Designing a minibinder against a metal-binding protein

The starting design is an 81-residue helical minibinder that rests mainly on its first two helices against the target, a metal-binding protein. These structures and outcomes are all computer predictions, not measurements.

The target sequence, possibly one domain of the protein: MATATRIGTSPLDRRSFSLGLAALLAVPATAMAQARPAVFAEVWKEPDCGCCKEWVSHLEANGFKVRVNDTGNDTVRGKLGVADRWGSCHTALIGGYAIEGHVPAREIHRLLKEKPGAVGLSVPGMPVGSPGMDSPLYGGRRDAYNVMLLARDGSAAVYQRYEGRRS

The starting binder: PAEELAQVLSDFYHRYRWYRRRNPNNGEAIDAEFFDRFAAILQQAAEAGLLSEEQLREFRRQFRGPRDMRRLFRFFLRLVQ

The two are predicted to dock like this:
């Protein structure tokens, strides 16, 4: 009789494995954890801004669902109350806060948890080593920079400091 | 690869423009800092195999110091147009 069990075990051995029960018990708790809801982010940038695109990727890797407007950010920065001196190459609206420049997702999540009365956050300019400005071609160099909390009265305070590194 | 180098150089160009516009009376200091950064980027690119040693030597012959930054900037303007 040439109809052998291909796997090389008897049907009784396969039934004895309790595969369905063991598979259920073997599923790690982390595999059954529910995904957290994505946080919506709307971003304005110039169409050809590479570091802006990399920052968007940083957000997407860190729990944000992003809608991009390739219309520049000068007008929206002003409308959201970010003074020009705090400006950068892109502006976002996240959870009712203005997020200006290469702000790490960690500080955005902290902001959304703390919910301070504020305009939002800024990393002015484009510091090397900030999210989206961190290619290996920078040789591990990092500029020192601050994440600034922008108050509604026009003042600003350091929310988080990132130390520099020469390489 | 080549896409990453092109992106980093494009970001360098836009960053240089941003800092020059915001520091109109400090252009010499901006040029000195950015020349060093550009040279470091090209060195890293050569180490990563994205530029040959000959290409790196040619850069060093053409762009010798901070006063060459304006010529380098005009070169980038040609490339991005």
């Amino acid at each position: 009789m040439a109809t052998a069990t291909r796997i090389g075990t008897s049907p009784l051995d396969r039934r004895s494995f309790s595969l369905g029960l063991a598979a259920l018990l073997a599923v790690p708790a982390t595999a059954m954890a529910q995904a957290r809801p994505a946080v919506f982010a709307e971003v304005w940038k110039e169409p050809d801004c590479g570091c802006c695109k990399e920052w968007v990727s940083h957000l997407e890797a860190n729990g944000f669902k992003v809608r991009v407007n390739d219309t520049g950010n000068d007008t929206v920065r002003g409308k959201l109350g970010v003074a020009d001196r705090w400006g950068s190459c892109h502006t976002a609206l996240i959870g009712g806060y203005a997020i200006e420049g290469h702000v790490p997702a960690r500080e955005i999540h902290r902001l959304l948890k703390e919910k301070p009365g504020a305009v939002g956050l800024s990393v002015p300019g484009m510091p090397v080593g900030s999210p989206g400005m961190d290619s290996p071609l920078y040789g591990g160099r990092r500029d020192a920079y601050n994440v600034m909390l922008l108050a509604r009265d026009g003042s600003a305070a350091v929310y988080q400091r990132y130390e520099g590194r020469r390489s | 690869p080549a896409e990453e180098l092109a992106q980093v150089l494009s970001d360098f160009y836009h960053r240089y423009r941003w800092y020059r516009r915001r520091n109109p009376n400090n252009g010499e200091a901006i040029d000195a800092e950015f020349f060093d950064r550009f040279a470091a980027i090209l060195q890293q690119a050569a180490e990563a195999g994205l530029l040959s040693e000959e290409q790196l030597r040619e850069f060093r012959r053409q762009f010798r110091g901070p006063r060459d930054m304006r010529r380098l900037f005009r070169f980038f303007l040609r490339l991005v147009q």

Along binder helix 1, Leu5 and Val8 cover the target's Leu137, Asp11 hydrogen-bonds to the backbone of its Cys51, and Arg15 and Trp18 meet its Met126. Binder Arg15 and Arg37 both pair with target Asp143, and Arg22 with target Asp84. Every swap is in the binder, and each design is compared with the parent, the best so far.

What happens with Gln7 to His, Val8 to Leu, Asp11 to Phe and Trp18 to Arg? Computed binding goes down sharply. No reliable pose emerges, so we can only suspect the loss of Asp11's hydrogen bond, or of Trp18's ring against target Gly87, Gly125 and Met126.

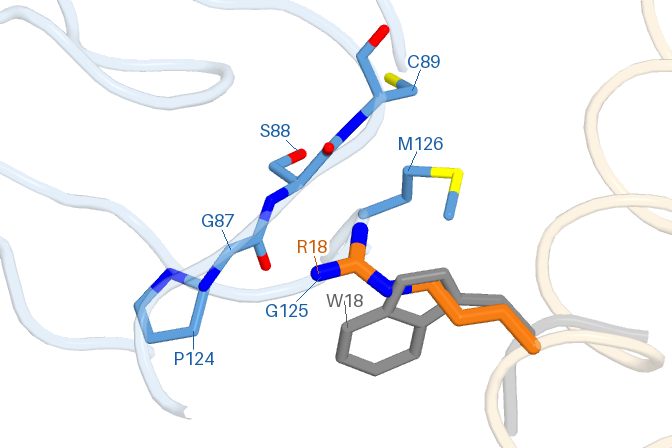
Trp18 to Arg, laid onto the parent's pose near target Gly87, Gly125 and Met126, with the old side chain gray, the new orange and the target blue. Dashes in these pictures mark polar contacts in a single prediction; the text follows the consensus of the predictions, so the two can differ.

How about Asp11 to Ser, Arg22 to Lys, Arg37 to Lys and Leu50 to Tyr? Predicted binding is reduced. Ser11 keeps the bond to target Cys51 and Tyr50 still touches target Leu137, but neither lysine retains its arginine's salt bridge, a plausible cost.

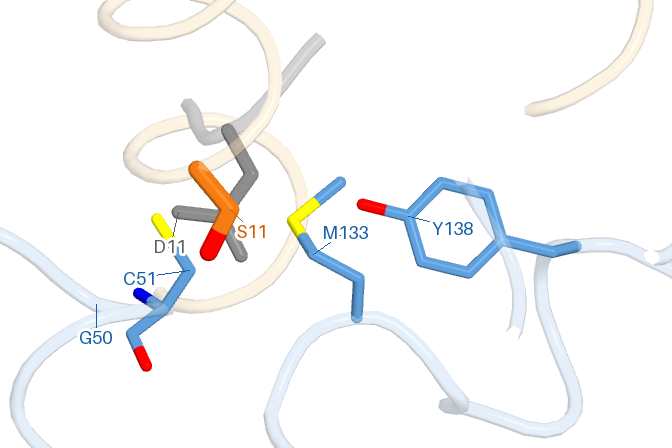
Asp11 to Ser beside target Gly50 and Cys51.

What follows from Ile41 to Leu, Gln44 to Glu, Ala45 to Ser and Leu50 to Ala? The design is far inferior by the score. Glu44 gains a salt bridge to target Arg141 but leaves Leu137 and Gly139, while Leu41 and Ala50 keep their partners. Perhaps the charge pair cannot replace that packing.

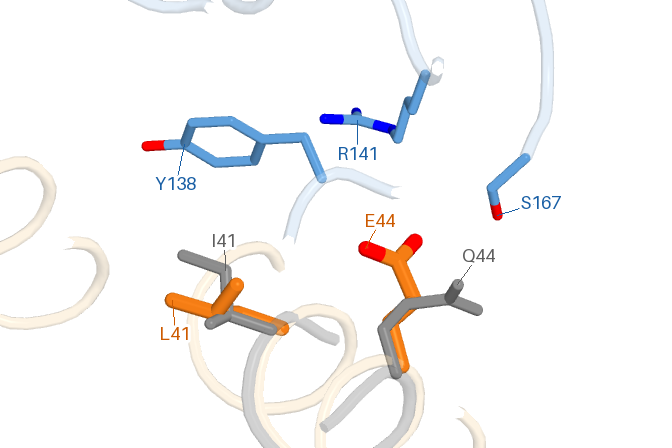
Gln44 to Glu and Ile41 to Leu near target Tyr138 and Arg141, with the old binder laid onto the new pose.

Suppose we make Leu5 to Tyr and Arg15 to Leu? This design is much less likely to bind, by the model. Its placement is uncertain, but leucine cannot make Arg15's side-chain bonds to target Asp143 and the Met126 backbone.

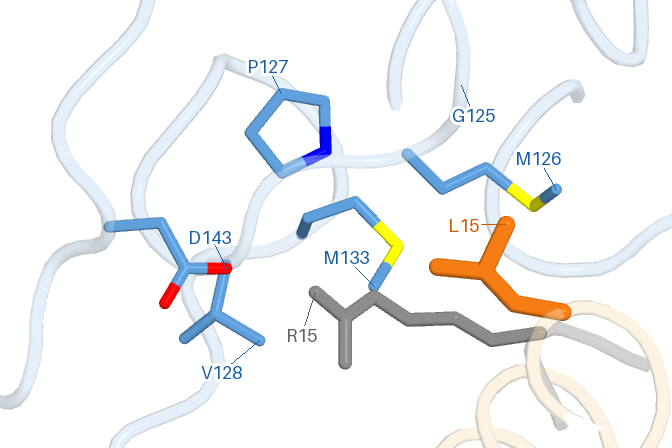
Arg15 to Leu, laid onto the parent's pose near target Met126 and Asp143.

And Tyr19 to Phe, Arg22 to Tyr, Arg37 to Leu and Ile41 to Phe? They are predicted to destabilize the complex greatly. There is no dependable pose to inspect, though removing the arginines that pair with target Asp84 and Asp143 probably contributes.

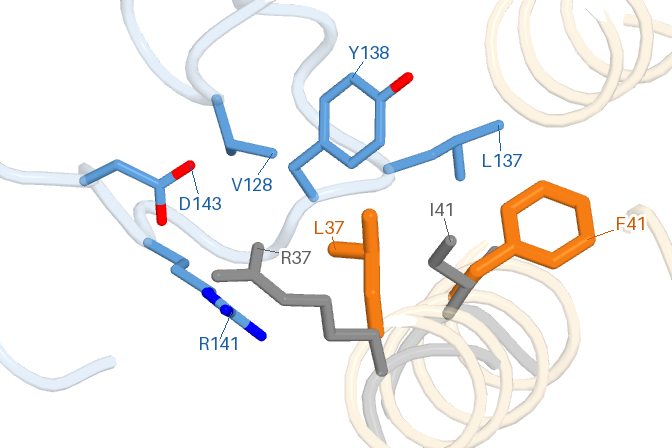
Arg37 to Leu and Ile41 to Phe near target Tyr138, Arg141 and Asp143.

What of Gln7 to Ala, Arg22 to Gln, Ala45 to Met and Leu50 to His? Computed binding falls steeply, and the model cannot place the binder with confidence. Gln22 lacks the charge to pair with target Asp84, and His50 is a more polar neighbor for target Leu137; either could matter.

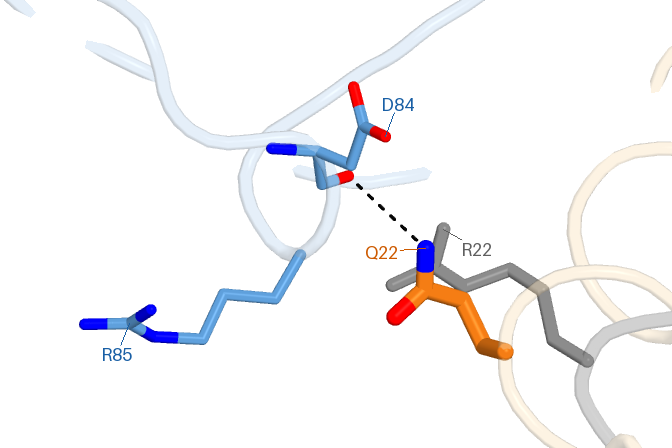
Arg22 to Gln near target Asp84 and Arg85.

Where do Leu5 to Ile, Gln7 to Met, Arg15 to Asp and Ala45 to Gly lead? Predicted binding is greatly reduced. Ile5 and Met7 keep their contacts. Asp15 still touches target Met126 but loses both polar links, and its negative charge is probably unwelcome near target Asp143.

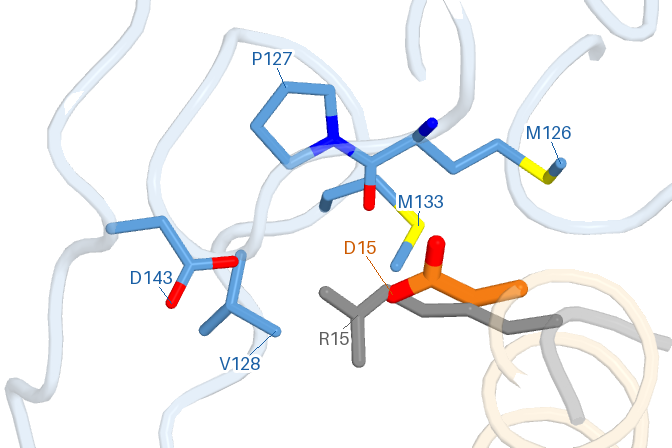
Arg15 to Asp near target Met126 and Asp143.

How do Arg37 to Ile and Ala45 to Trp fare? The design is far inferior by the score. Trp45 packs against target Leu137 and bonds to its backbone, but Ile37 gives up the Asp143 salt bridge, and binder Ile41 leaves target Tyr138. The bulky ring may displace its neighbors.

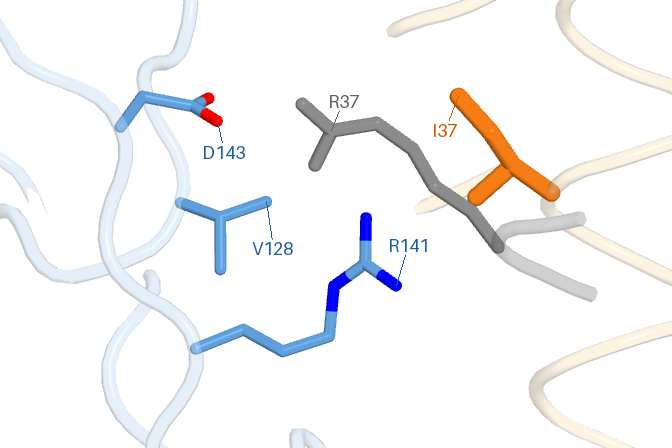
Arg37 to Ile near target Arg141 and Asp143.

What do Val8 to Ile and Arg15 to Gln do? Computed binding goes down. Gln15 trades its bonds with target Met126 and Asp143 for one with Tyr138. Ile8 loses target Tyr138 and binder Leu5 slips off Leu137, so the extra bulk at position 8 may fit poorly.

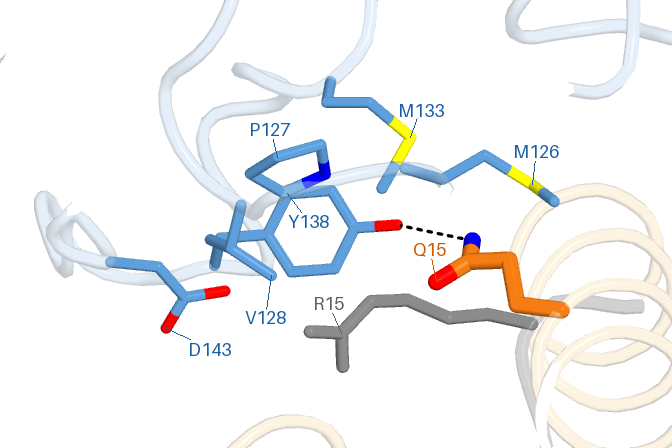
Arg15 to Gln among target Met126, Met133, Tyr138 and Asp143.

What about Glu4 to Gln and Ile41 to Thr? The design is much less likely to bind, by the model. Gln4 loses the hydrogen bond to target Ser135. Smaller, polar Thr41 no longer reaches target Tyr138, and binder Leu5 and Val8 lose contacts too, suggesting a loosened hydrophobic patch.

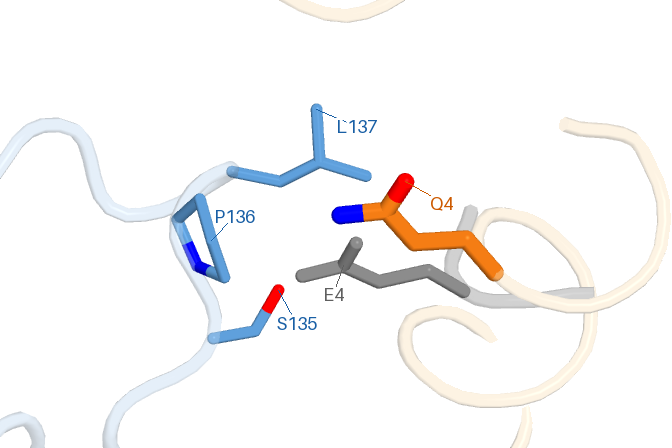
Glu4 to Gln near target Ser135, Pro136 and Leu137.

Now, Arg37 to Lys with Ala45 to Asp? The pair is predicted to destabilize the complex severely, leaving no trustworthy pose. Lys37 has already failed once to pair with target Asp143, and Asp45 would bring a charge close to nonpolar target Leu137.

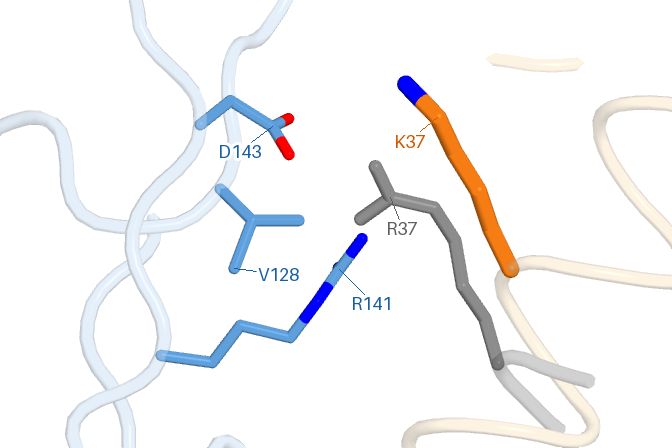
Arg37 to Lys near target Arg141 and Asp143.

What comes of Arg15 to Gln with Leu77 to Arg? Predicted binding is improved, and this design becomes the parent. Gln15 hydrogen-bonds to target Asp143 and the Met126 backbone, binder Trp18 gains a bond to the backbone of target Gly87, and binder Glu33 pairs with target Arg141. Arg77 makes no lasting target contact. Since Gln15 also appeared in a losing design, its value seems to depend on the accompanying swap.

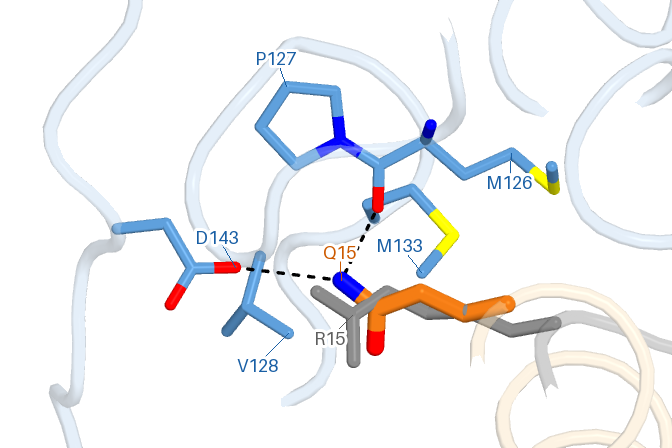
Arg15 to Gln near target Met126 and Asp143.

What if we add His14 to Arg, Asn25 to Asp, Gln44 to Asn and Phe73 to Tyr? The design is superior by the score, so all four carry into the new parent. His14 only grazed target Met126, whereas the longer Arg14 lies against Cys49, Cys89 and Met126. Asn44 bonds to the backbone of target Leu137, and binder Asp11 and Phe12 gain packing. Asp25 and Tyr73 stay off the interface, and no single swap can claim the gain.

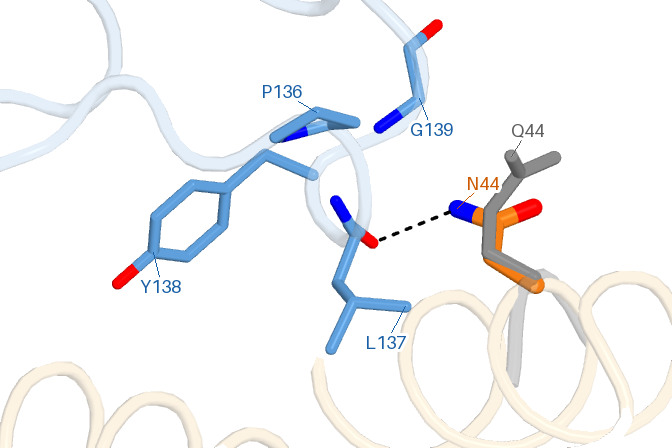
Gln44 to Asn beside target Leu137 and Gly139.

What do we get from Arg14 to His and Arg57 to Glu? Computed binding goes down. His14 loses both target cysteines, and binder Phe12 leaves target Val128 and Tyr138. Position 57 has no steady target contact, which points to Arg14 as useful without proving it.

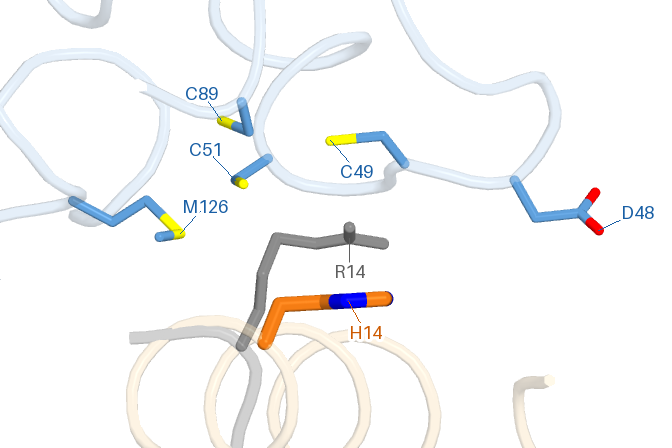
Arg14 to His near target Cys49, Cys89 and Met126.

How about Glu4 to Ala, Asp11 to Ala, Phe12 to Leu and Glu33 to Ile? This design is less likely to bind, by the model. Ala11 loses the bond to target Cys51, and Ile33 the salt bridge to Arg141. Ala4 and Leu12 only brush the target, so the costs are probably shared.

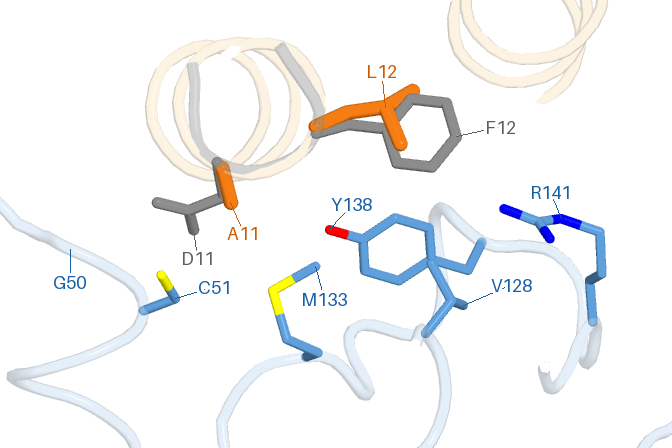
Asp11 to Ala and Phe12 to Leu near target Cys51, Val128 and Tyr138.

And Arg14 to His, Tyr16 to Leu, Trp18 to Val and Asp68 to Gly? Predicted binding is sharply reduced. Val18 keeps only target Met126, losing the ring's packing on Pro124 and Gly125 and its bond to Gly87. Positions 16 and 68 lie off the interface. The drop exceeds that of the previous His14 design, suggesting that Trp18 matters.

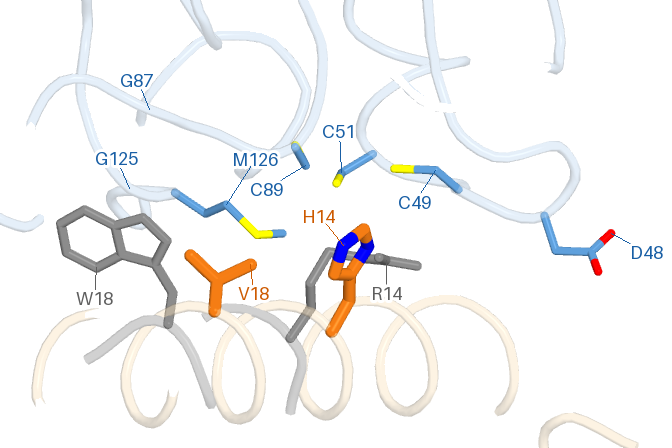
Arg14 to His and Trp18 to Val near target Gly87, Cys89 and Met126.

What results from Arg22 to Lys, Glu33 to Lys, Arg37 to Thr and Asn44 to Leu? Computed binding goes down a long way. Lys22 still pairs with target Asp84, and Lys33 takes over Asp143 from position 37. However, the bridge to target Arg141 and the side-chain bonds to the Asp84 and Leu137 backbones vanish, so matching charges alone seems insufficient.

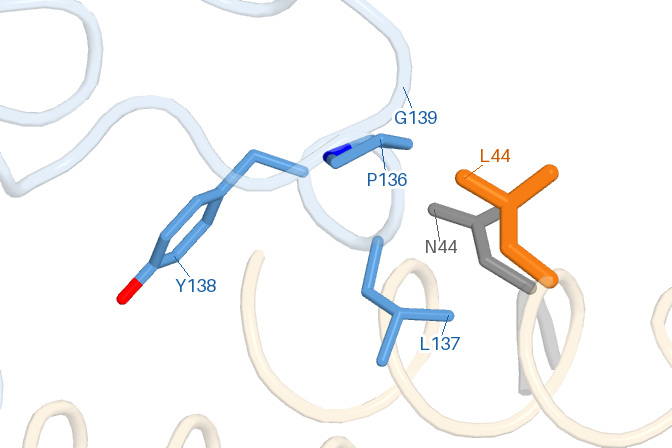
Asn44 to Leu beside target Leu137 and Gly139.

The best design overall therefore carries His14 to Arg, Arg15 to Gln, Asn25 to Asp, Gln44 to Asn, Phe73 to Tyr and Leu77 to Arg. It is far superior to the start by the score, with a confidently predicted interface.

Its sequence: PAEELAQVLSDFYRQYRWYRRRNPDNGEAIDAEFFDRFAAILQNAAEAGLLSEEQLREFRRQFRGPRDMRRLYRFFRRLVQ

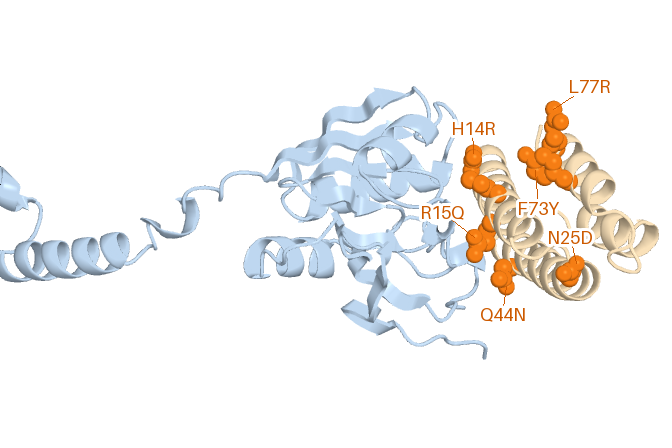
The final complex, with the target pale blue, the binder pale orange and the changed side chains as orange spheres.

So what does this target want? The predictions favor nonpolar cover for its Leu137 and Tyr138, from binder Leu5, Val8, Phe12, Ile41 and Leu50. Around its Met126 they favor a long Arg14 and a large Trp18 ring. Its exposed backbone suits hydrogen-bonding side chains: Asp11 for Cys51, Gln15 for Met126, Trp18 for Gly87 and Asn44 for Leu137. Its Asp84, Asp143 and Arg141 take opposite charges from binder Arg22, Arg37 and Glu33.

With the caution that every design combined swaps, the predictions argue against replacing Arg22 or Arg37, even with lysine, putting a nonpolar or acidic residue at binder position 15, shrinking Trp18, or adding negative charge at positions 44 and 45 near the target's Leu137.